# Side-chain substitutions in a nanobody designed against a DUF3906 protein

The target was a DUF3906 family protein from Bacillales.

Target sequence: MSKQEELFLYRVQVKEETKGTMYIVVLAPSDEKAFAFAEQELERHMIVTPKVKEWLLLEKRRVHSGSGYVIDPTETE

Starting nanobody, numbered sequentially along the chain: DVQLVESGGGLVQAGGSLRLSCAASGFTFSDYDMYWGRQAPGKGREWVSGIFKNPRIKAYASSVKGRFTISRDNAKNTLYLQMNNLKPEDTALYYCVKADGDIGDWNEVDDDFTYWGQGTQVTVSS

Modelled complex:
């Protein structure tokens, strides 16, 4: 039986002590891996080690052909 | 045996606040992500909020983000939901939820291995 790992498209909000609020999008097969990948992406983005106050899972969506998010800056908050 | 007992529901006017509690027993509370779900009259169940084993990681449905705050006290085996600025649309039976896997899969991870409490009624008037 072929087992293909399902992927989910995650949108995560992070509140970092110095930079404030940022949004990270990752593909991951599980919630645990999603936040690990989001941490890695944040670490690549910042010159110094990030200090995260809070992580919020905003969206999680199963990946299919045509999956995606609308990111509308006028709707957040 | 797993037991989840919700309390703190009631009748409140629109714009008001309530704090829900969930007393958990029968499992190692701190080892699990915990969730709040709800079911409005005539509608299916929906998840409301989640808090992970790492309590700095949280999730909220878009309809409640900014108004509701989830928290947990692992020393008391208790899950909380602070609900502010309540709207009539928030009227529902609110459930404490324990899942054995990722509940972030909204495709009803509750079909095999989720445990829902008995619920506490929240009614928002006017």
């Amino acid at each position: 039986m072929s087992k293909q790992e399902e992927l989910f498209l995650y949108r995560v909000q992070v509140k970092e002590e110095t930079k404030g609020t940022m949004y990270i999008v990752v593909l991951a097969p599980s919630d645990e891996k999603a936040f690990a990948f989001a941490e890695q992406e944040l670490e690549r983005h910042m010159i110094v080690t990030p200090k995260v106050k809070e992580w919020l899972l905003l969206e999680k969506r199963r990946v299919h052909s045509g999956s995606g998010y609308v990111i509308d800056p006028t709707e957040t908050e | 045996d797993v037991q989840l007992v919700e309390s703190g529901g009631g009748l409140v006017q629109a714009g008001g606040s309530l704090r829900l509690s969930c007393a958990a027993s029968g499992f190692t509370f701190s080892d699990y992500d915990m969730y709040w779900g709800r079911q409005a009259p005539g509608k299916g169940r929906e998840w409301v909020s989640g808090i992970f084993k790492n309590p700095r990681i949280k999730a909220y449905a878009s309809s409640v983000k900014g108004r509701f705050t989830i928290s947990r006290d692992n020393a008391k085996n208790t899950l909380y939901l602070q609900m502010n600025n309540l709207k009539p649309e928030d009227t529902a039976l609110y459930y404490c939820v324990k899942a054995d896997g990722d509940i972030g899969d909204w495709n009803e991870v509750d079909d095999d291995f989720t445990y829902w409490g008995q619920g506490t009624q929240v009614t928002v008037s006017s």

All structures and binding outcomes described here came from computation, and none was measured experimentally.

## 1. Ile57 to Leu and Lys58 to Arg

Changing the binder's Ile57 to Leu and Lys58 to Arg, both in CDR2, was predicted to be damaging. Like isoleucine, Leu57 lay against the target's Phe35 and Trp55. Arg58 kept the backbone hydrogen bonds to the target's strand at Trp55 and Leu57, and added a salt bridge to its Glu54. These contacts did not explain the decline, and the starting design remained the current lead.

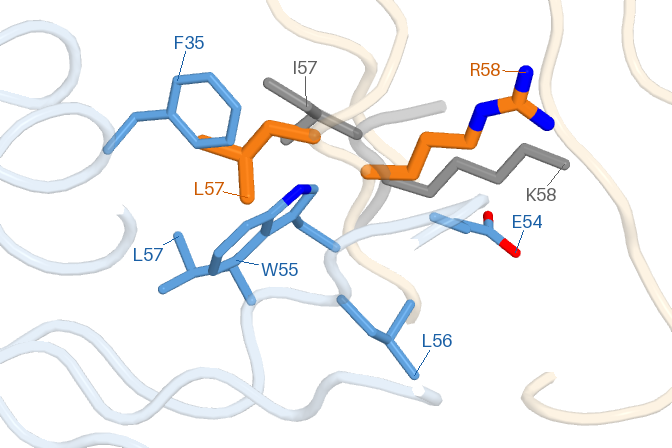
Ile57 to Leu and Lys58 to Arg near target Phe35, Glu54 and Trp55, with old side chains gray, new ones orange and target residues blue. In every panel, a dashed line is a polar contact in that particular model; only those that persist from model to model count as bonds in the text.

## 2. Asp102 to Tyr

Replacing the binder's Asp102, in CDR3, with Tyr was predicted to be damaging. The aspartate had rested against the target's Asp31 and hydrogen-bonded to its backbone, despite their like charges. Tyrosine touched the target's Phe8 instead, an aromatic contact that apparently did not make up for the lost polar one.

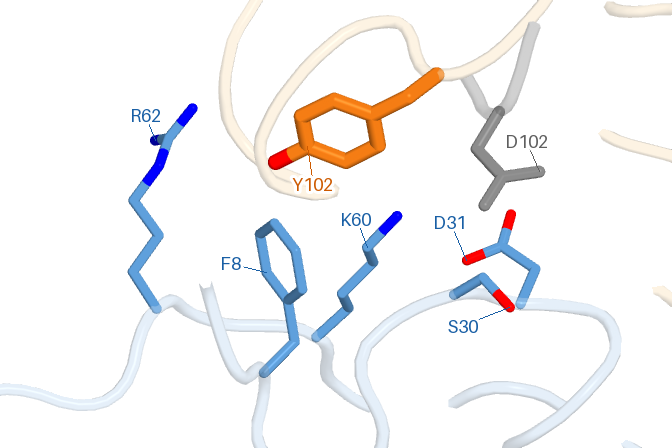
Asp102 to Tyr beside target Phe8 and Asp31.

## 3. Asp102 to His and Asp105 to Asn

A variant with the binder's Asp102 changed to His and Asp105 to Asn was predicted to be severely damaging. It could not be placed reliably on the target. Asp105 had only grazed the target's Lys60 and Arg62, but removing both acids may have weakened CDR3's attraction to that basic patch. Their separate effects were unresolved.

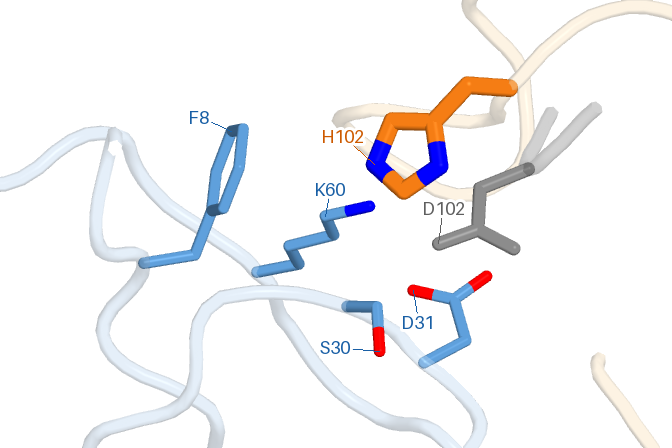
Asp102 to His near target Phe8, Asp31 and Lys60.

## 4. Asp102 to Thr

The substitution of Thr for the binder's Asp102 was also predicted to be damaging. Although small and polar, threonine made no lasting contact with the target. Its hydroxyl presumably could not reproduce the carboxylate's hydrogen bond to the backbone of target Asp31.

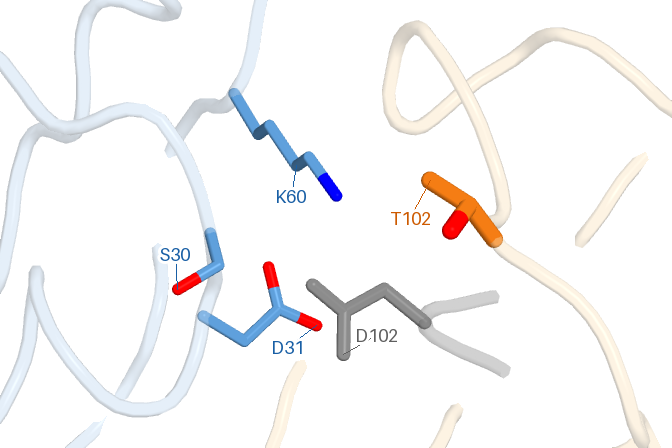
Asp102 to Thr near target Ser30, Asp31 and Lys60.

## 5. Thr114 to Val

Farther along the binder's CDR3, Thr114 to Val was predicted to be damaging. Neither residue touched the target consistently, so the contacts offered no explanation for the cost of exchanging a hydroxyl for a methyl group.

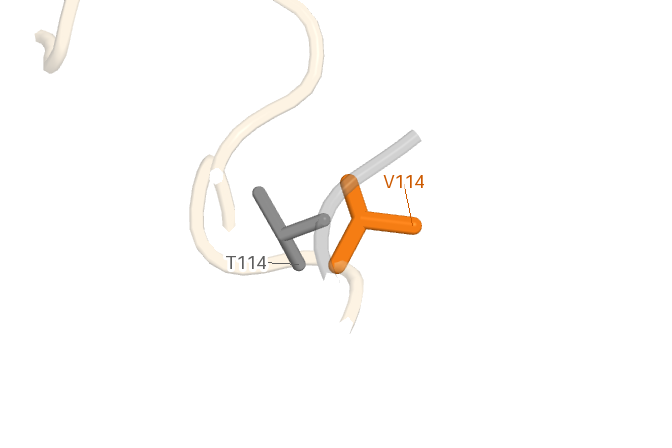
Thr114 to Val, with no target residue close enough to be drawn.

## 6. Phe52 to Tyr and Ile57 to Leu

Together, Phe52 to Tyr and Ile57 to Leu in the binder's CDR2 were predicted to be advantageous. Tyr52 preserved the ring's contacts with the target's helical residues Asp31 and Phe35, and added a hydrogen bond to Asp31. Leu57 stayed against target Phe35 and Trp55, while the binder's Glu108 gained a salt bridge to target Arg62.

A hydroxyl suits a neighboring carboxylate, making the new hydrogen bond a plausible source of the gain, although neither substitution was isolated. This variant became the current lead.

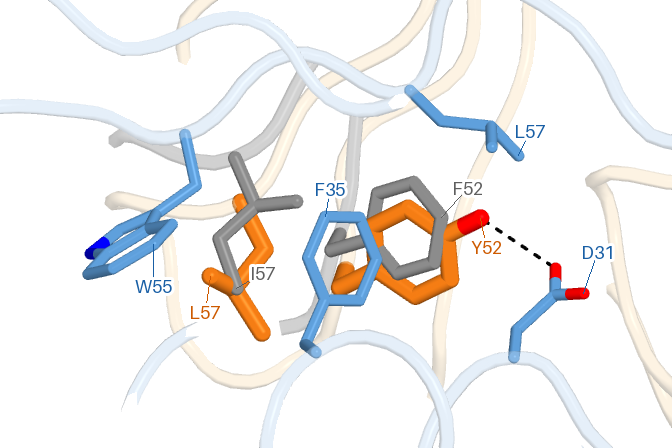
Phe52 to Tyr and Ile57 to Leu beside target Asp31, Phe35 and Trp55.

## 7. Asp102 to Trp and Ile103 to Val

Combining Asp102 to Trp with Ile103 to Val in the binder's CDR3 was predicted to be severely damaging. The variant had no dependable binding orientation. Ile103 had made no persistent target contact, so suspicion fell on the bulky indole replacing the aspartate next to target Asp31, though valine could also have contributed.

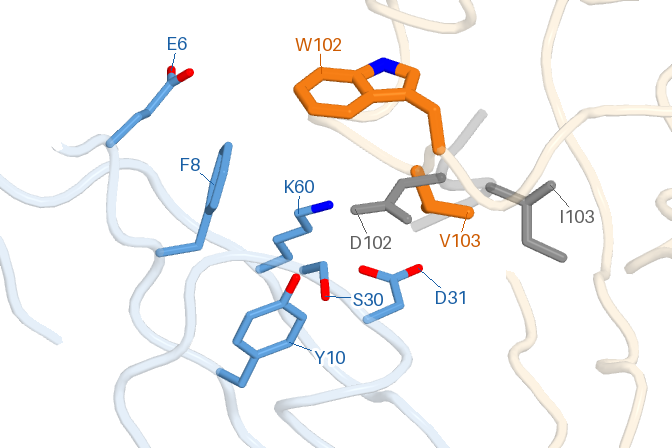
Asp102 to Trp and Ile103 to Val near target Phe8, Asp31 and Lys60.

## 8. Lys58 to Val

On its own, the binder's Lys58 to Val was predicted to be highly damaging. In the current lead, lysine lay along the target's Glu54 and Leu56 and formed a salt bridge with Glu54. Valine still touched both residues and kept the backbone pairing, but lost the bridge. That was the only apparent change, although it need not have accounted for so large a decline.

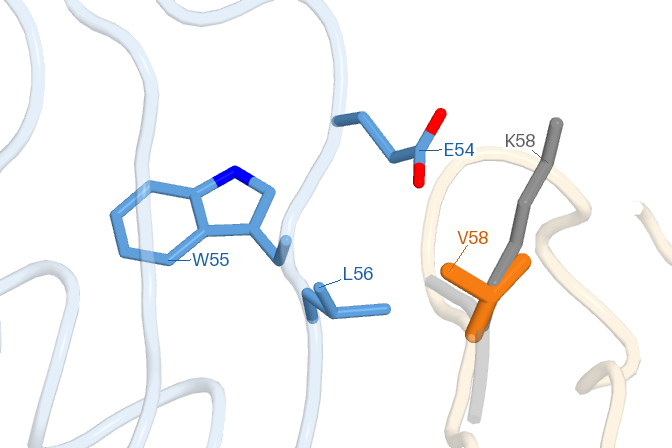
Lys58 to Val beside target Glu54, Trp55 and Leu56.

## 9. Leu57 to Val and Lys58 to Phe

Severely damaging was the prediction for the binder's Leu57 to Val paired with Lys58 to Phe. No trustworthy arrangement of the complex emerged. Valine may have been too short to cover target Phe35 and Trp55, or the rigid ring may have fitted poorly beside target Glu54 and Leu56.

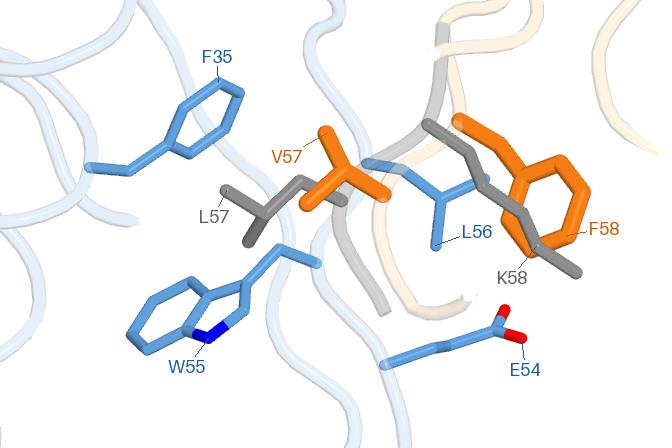
Leu57 to Val and Lys58 to Phe near target Phe35, Glu54, Trp55 and Leu56.

## 10. Asp102 to Tyr

Repeated in the current lead, the binder's Asp102 to Tyr was predicted to be severely damaging. This time the nanobody's position on the target was uncertain altogether. The result reinforced the inference that aspartate's fit against the backbone of target Asp31 outweighed any repulsion between the acids.

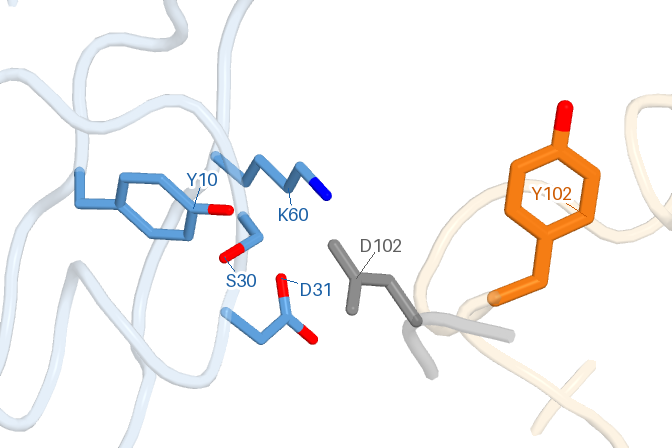
Asp102 to Tyr, laid onto the earlier design's pose, near target Tyr10, Asp31 and Lys60.

## 11. Tyr52 to Leu

Exchanging the binder's Tyr52 for Leu was predicted to be highly damaging. It left no well-defined complex. Leucine lacks both the ring that had met target Phe35 and the hydroxyl suited to target Asp31, suggesting that hydrophobicity alone was insufficient here.

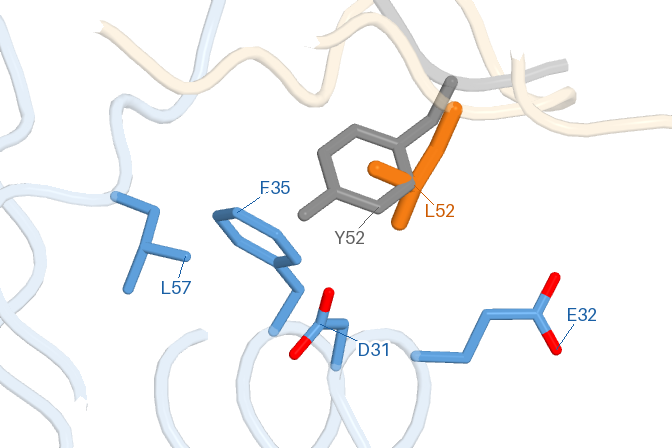
Tyr52 to Leu near target Asp31 and Phe35.

## 12. Tyr52 to Glu and Arg56 to Met

The binder's Tyr52 to Glu and Arg56 to Met were jointly predicted to be severely damaging. Again the binding mode was unresolved. Glutamate removed the ring and would have brought a negative charge toward target Asp31. Methionine could not supply arginine's hydrogen bonds to the backbone of the target's loop residues Val52 and Lys53. Either change might have mattered.

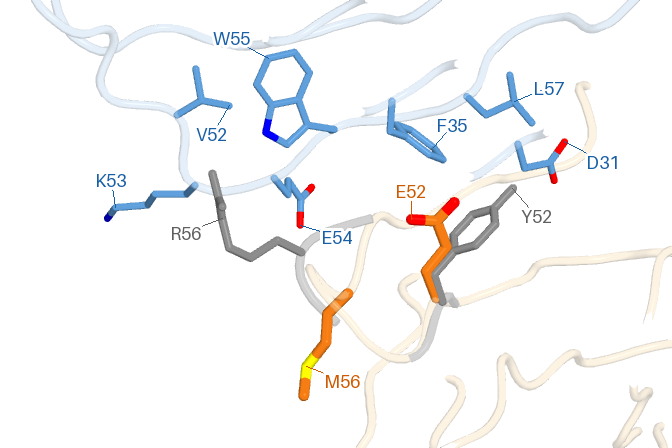
Tyr52 to Glu and Arg56 to Met, laid onto the earlier design's pose, near target Asp31, Phe35, Val52 and Lys53.

## 13. Tyr52 to Leu and Arg56 to His

With the binder's Tyr52 changed to Leu and Arg56 to His, the prediction was again severely damaging. This variant also lacked a credible placement. Leu52 alone had already produced that result, so little could be inferred about histidine beside the target's Val52 and Lys53.

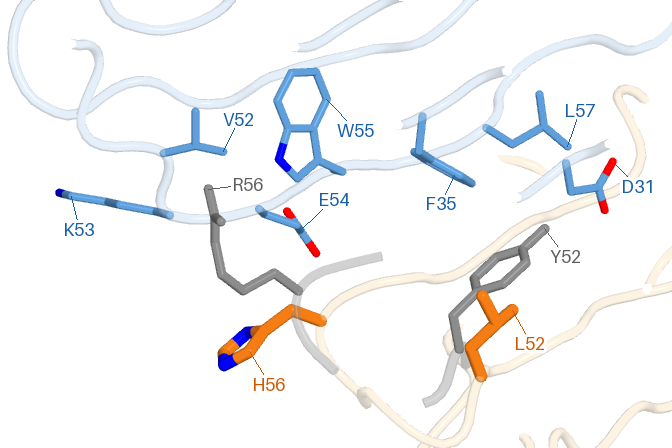
Tyr52 to Leu and Arg56 to His near target Asp31, Phe35, Val52 and Lys53.

## 14. Arg56 to Glu and Ile103 to His

Substituting Glu for the binder's Arg56 and His for its Ile103 was predicted to be highly damaging. Glu56 retained the backbone pairing with target Trp55 but lost the contacts with target Val52 and Lys53. His103 gained a hydrogen bond from its backbone to target Lys60. Charge reversal near the target's Glu54 may have been unfavorable, but the two substitutions could not be judged separately.

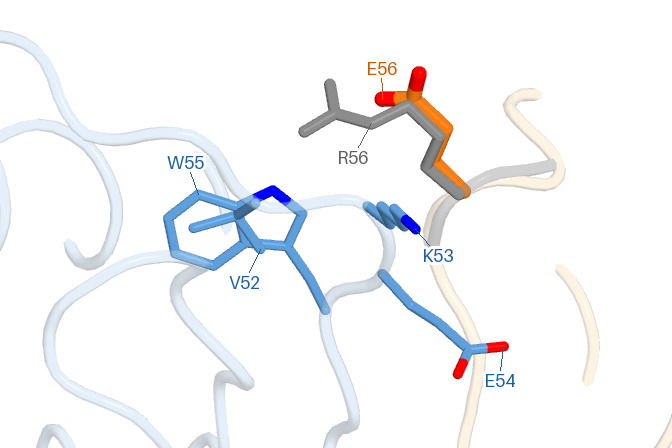
Arg56 to Glu near target Val52, Lys53, Glu54 and Trp55.

## 15. Leu57 to Tyr

The single substitution of the binder's Leu57 to Tyr was predicted to be advantageous. Tyrosine maintained contact with target Phe35 and Trp55 and extended to Glu39 on the target's helix, forming a hydrogen bond. An aromatic ring tipped with a hydroxyl seemed well matched to an aromatic patch bordered by an acid. The variant became the current lead.

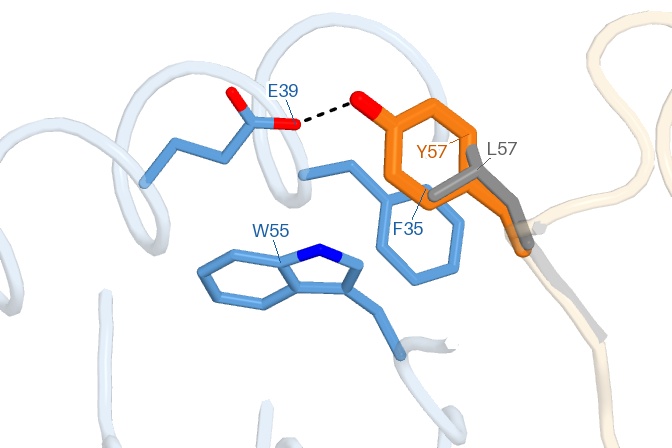
Leu57 to Tyr beside target Phe35, Glu39 and Trp55.

## 16. Arg56 to Tyr

Changing the binder's Arg56 to Tyr was predicted to be tolerated, with essentially no net effect. In the current lead, arginine formed a salt bridge with target Glu39 and leaned on target Trp55. Tyrosine kept only the backbone pairing with Trp55, and the binder's Lys58 also stopped resting against target Glu54. Arginine's side-chain contacts thus appeared dispensable in this setting. With no gain from the change, Arg56 was retained.

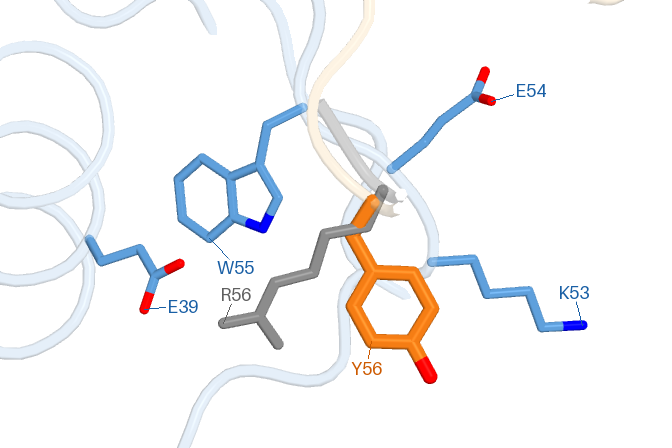
Arg56 to Tyr near target Glu39, Glu54 and Trp55.

## 17. Lys58 to Leu and Gly104 to Asp

The binder's Lys58 to Leu, together with Gly104 to Asp in CDR3, was predicted to be advantageous. Leu58 gave up the salt bridge to target Glu54 but lay against both Glu54 and Leu56, with the backbone pairing intact. Gly104 had offered a backbone hydrogen bond to target Asp31, whereas Asp104 touched target Phe8 and formed salt bridges with target Lys60 and Arg62. The binder's Glu108 lost its own bridge to Arg62.

Placing an acid at this basic patch plausibly helped, and leucine may have fitted the strand better than valine had, but neither contribution was isolated. Both substitutions were carried forward.

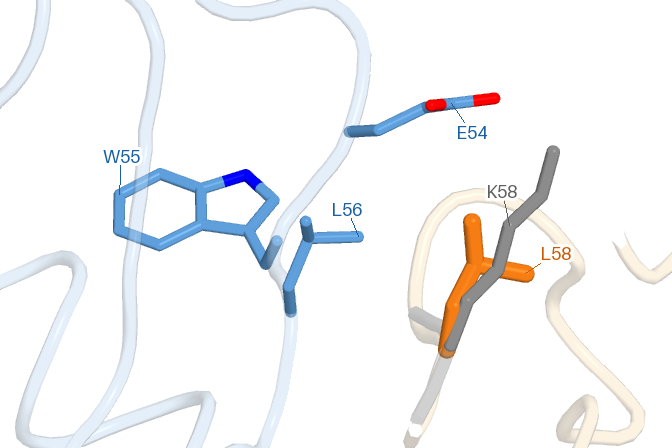
Lys58 to Leu beside target Glu54, Trp55 and Leu56.

## The resulting design

Variant 17 was the best design overall, carrying Tyr52, Tyr57, Leu58 and Asp104. It had a confidently modelled interface and was predicted to bind far better than the starting nanobody.

Final sequence: DVQLVESGGGLVQAGGSLRLSCAASGFTFSDYDMYWGRQAPGKGREWVSGIYKNPRYLAYASSVKGRFTISRDNAKNTLYLQMNNLKPEDTALYYCVKADGDIDDWNEVDDDFTYWGQGTQVTVSS

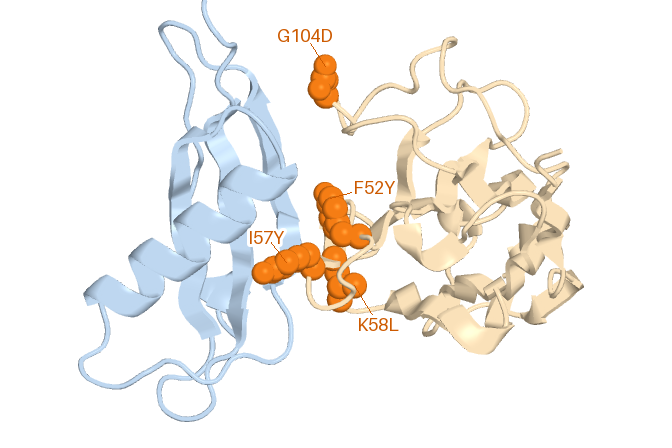
The whole final complex, with the target pale blue, the binder pale orange and side chains that differ from the start as orange spheres.

## What the target favored

The predictions favored a binder whose backbone, at positions 56, 58 and 60, paired with the target's strand at Trp55 and Leu57. Beside this pairing, they favored tyrosines at binder positions 52 and 57, with rings against target Phe35 and hydroxyls reaching target Asp31 and Glu39. Binder position 56 accepted Arg or Tyr, and Leu served at 58 when accompanied by Asp104. In the framework, Tyr60 covered target Leu56 and Lys65 hydrogen-bonded to target Gln13, although neither was varied.

In CDR3, the predictions favored acids: Asp102 against the backbone of target Asp31, and Asp104 facing target Lys60 and Arg62. They argued against replacing the binder's Asp102, removing the ring at 52, or introducing Val at 58 or 114. Variants with Glu at 52 or 56, or with Arg or Phe at 58, were also disfavored, though each carried a second substitution.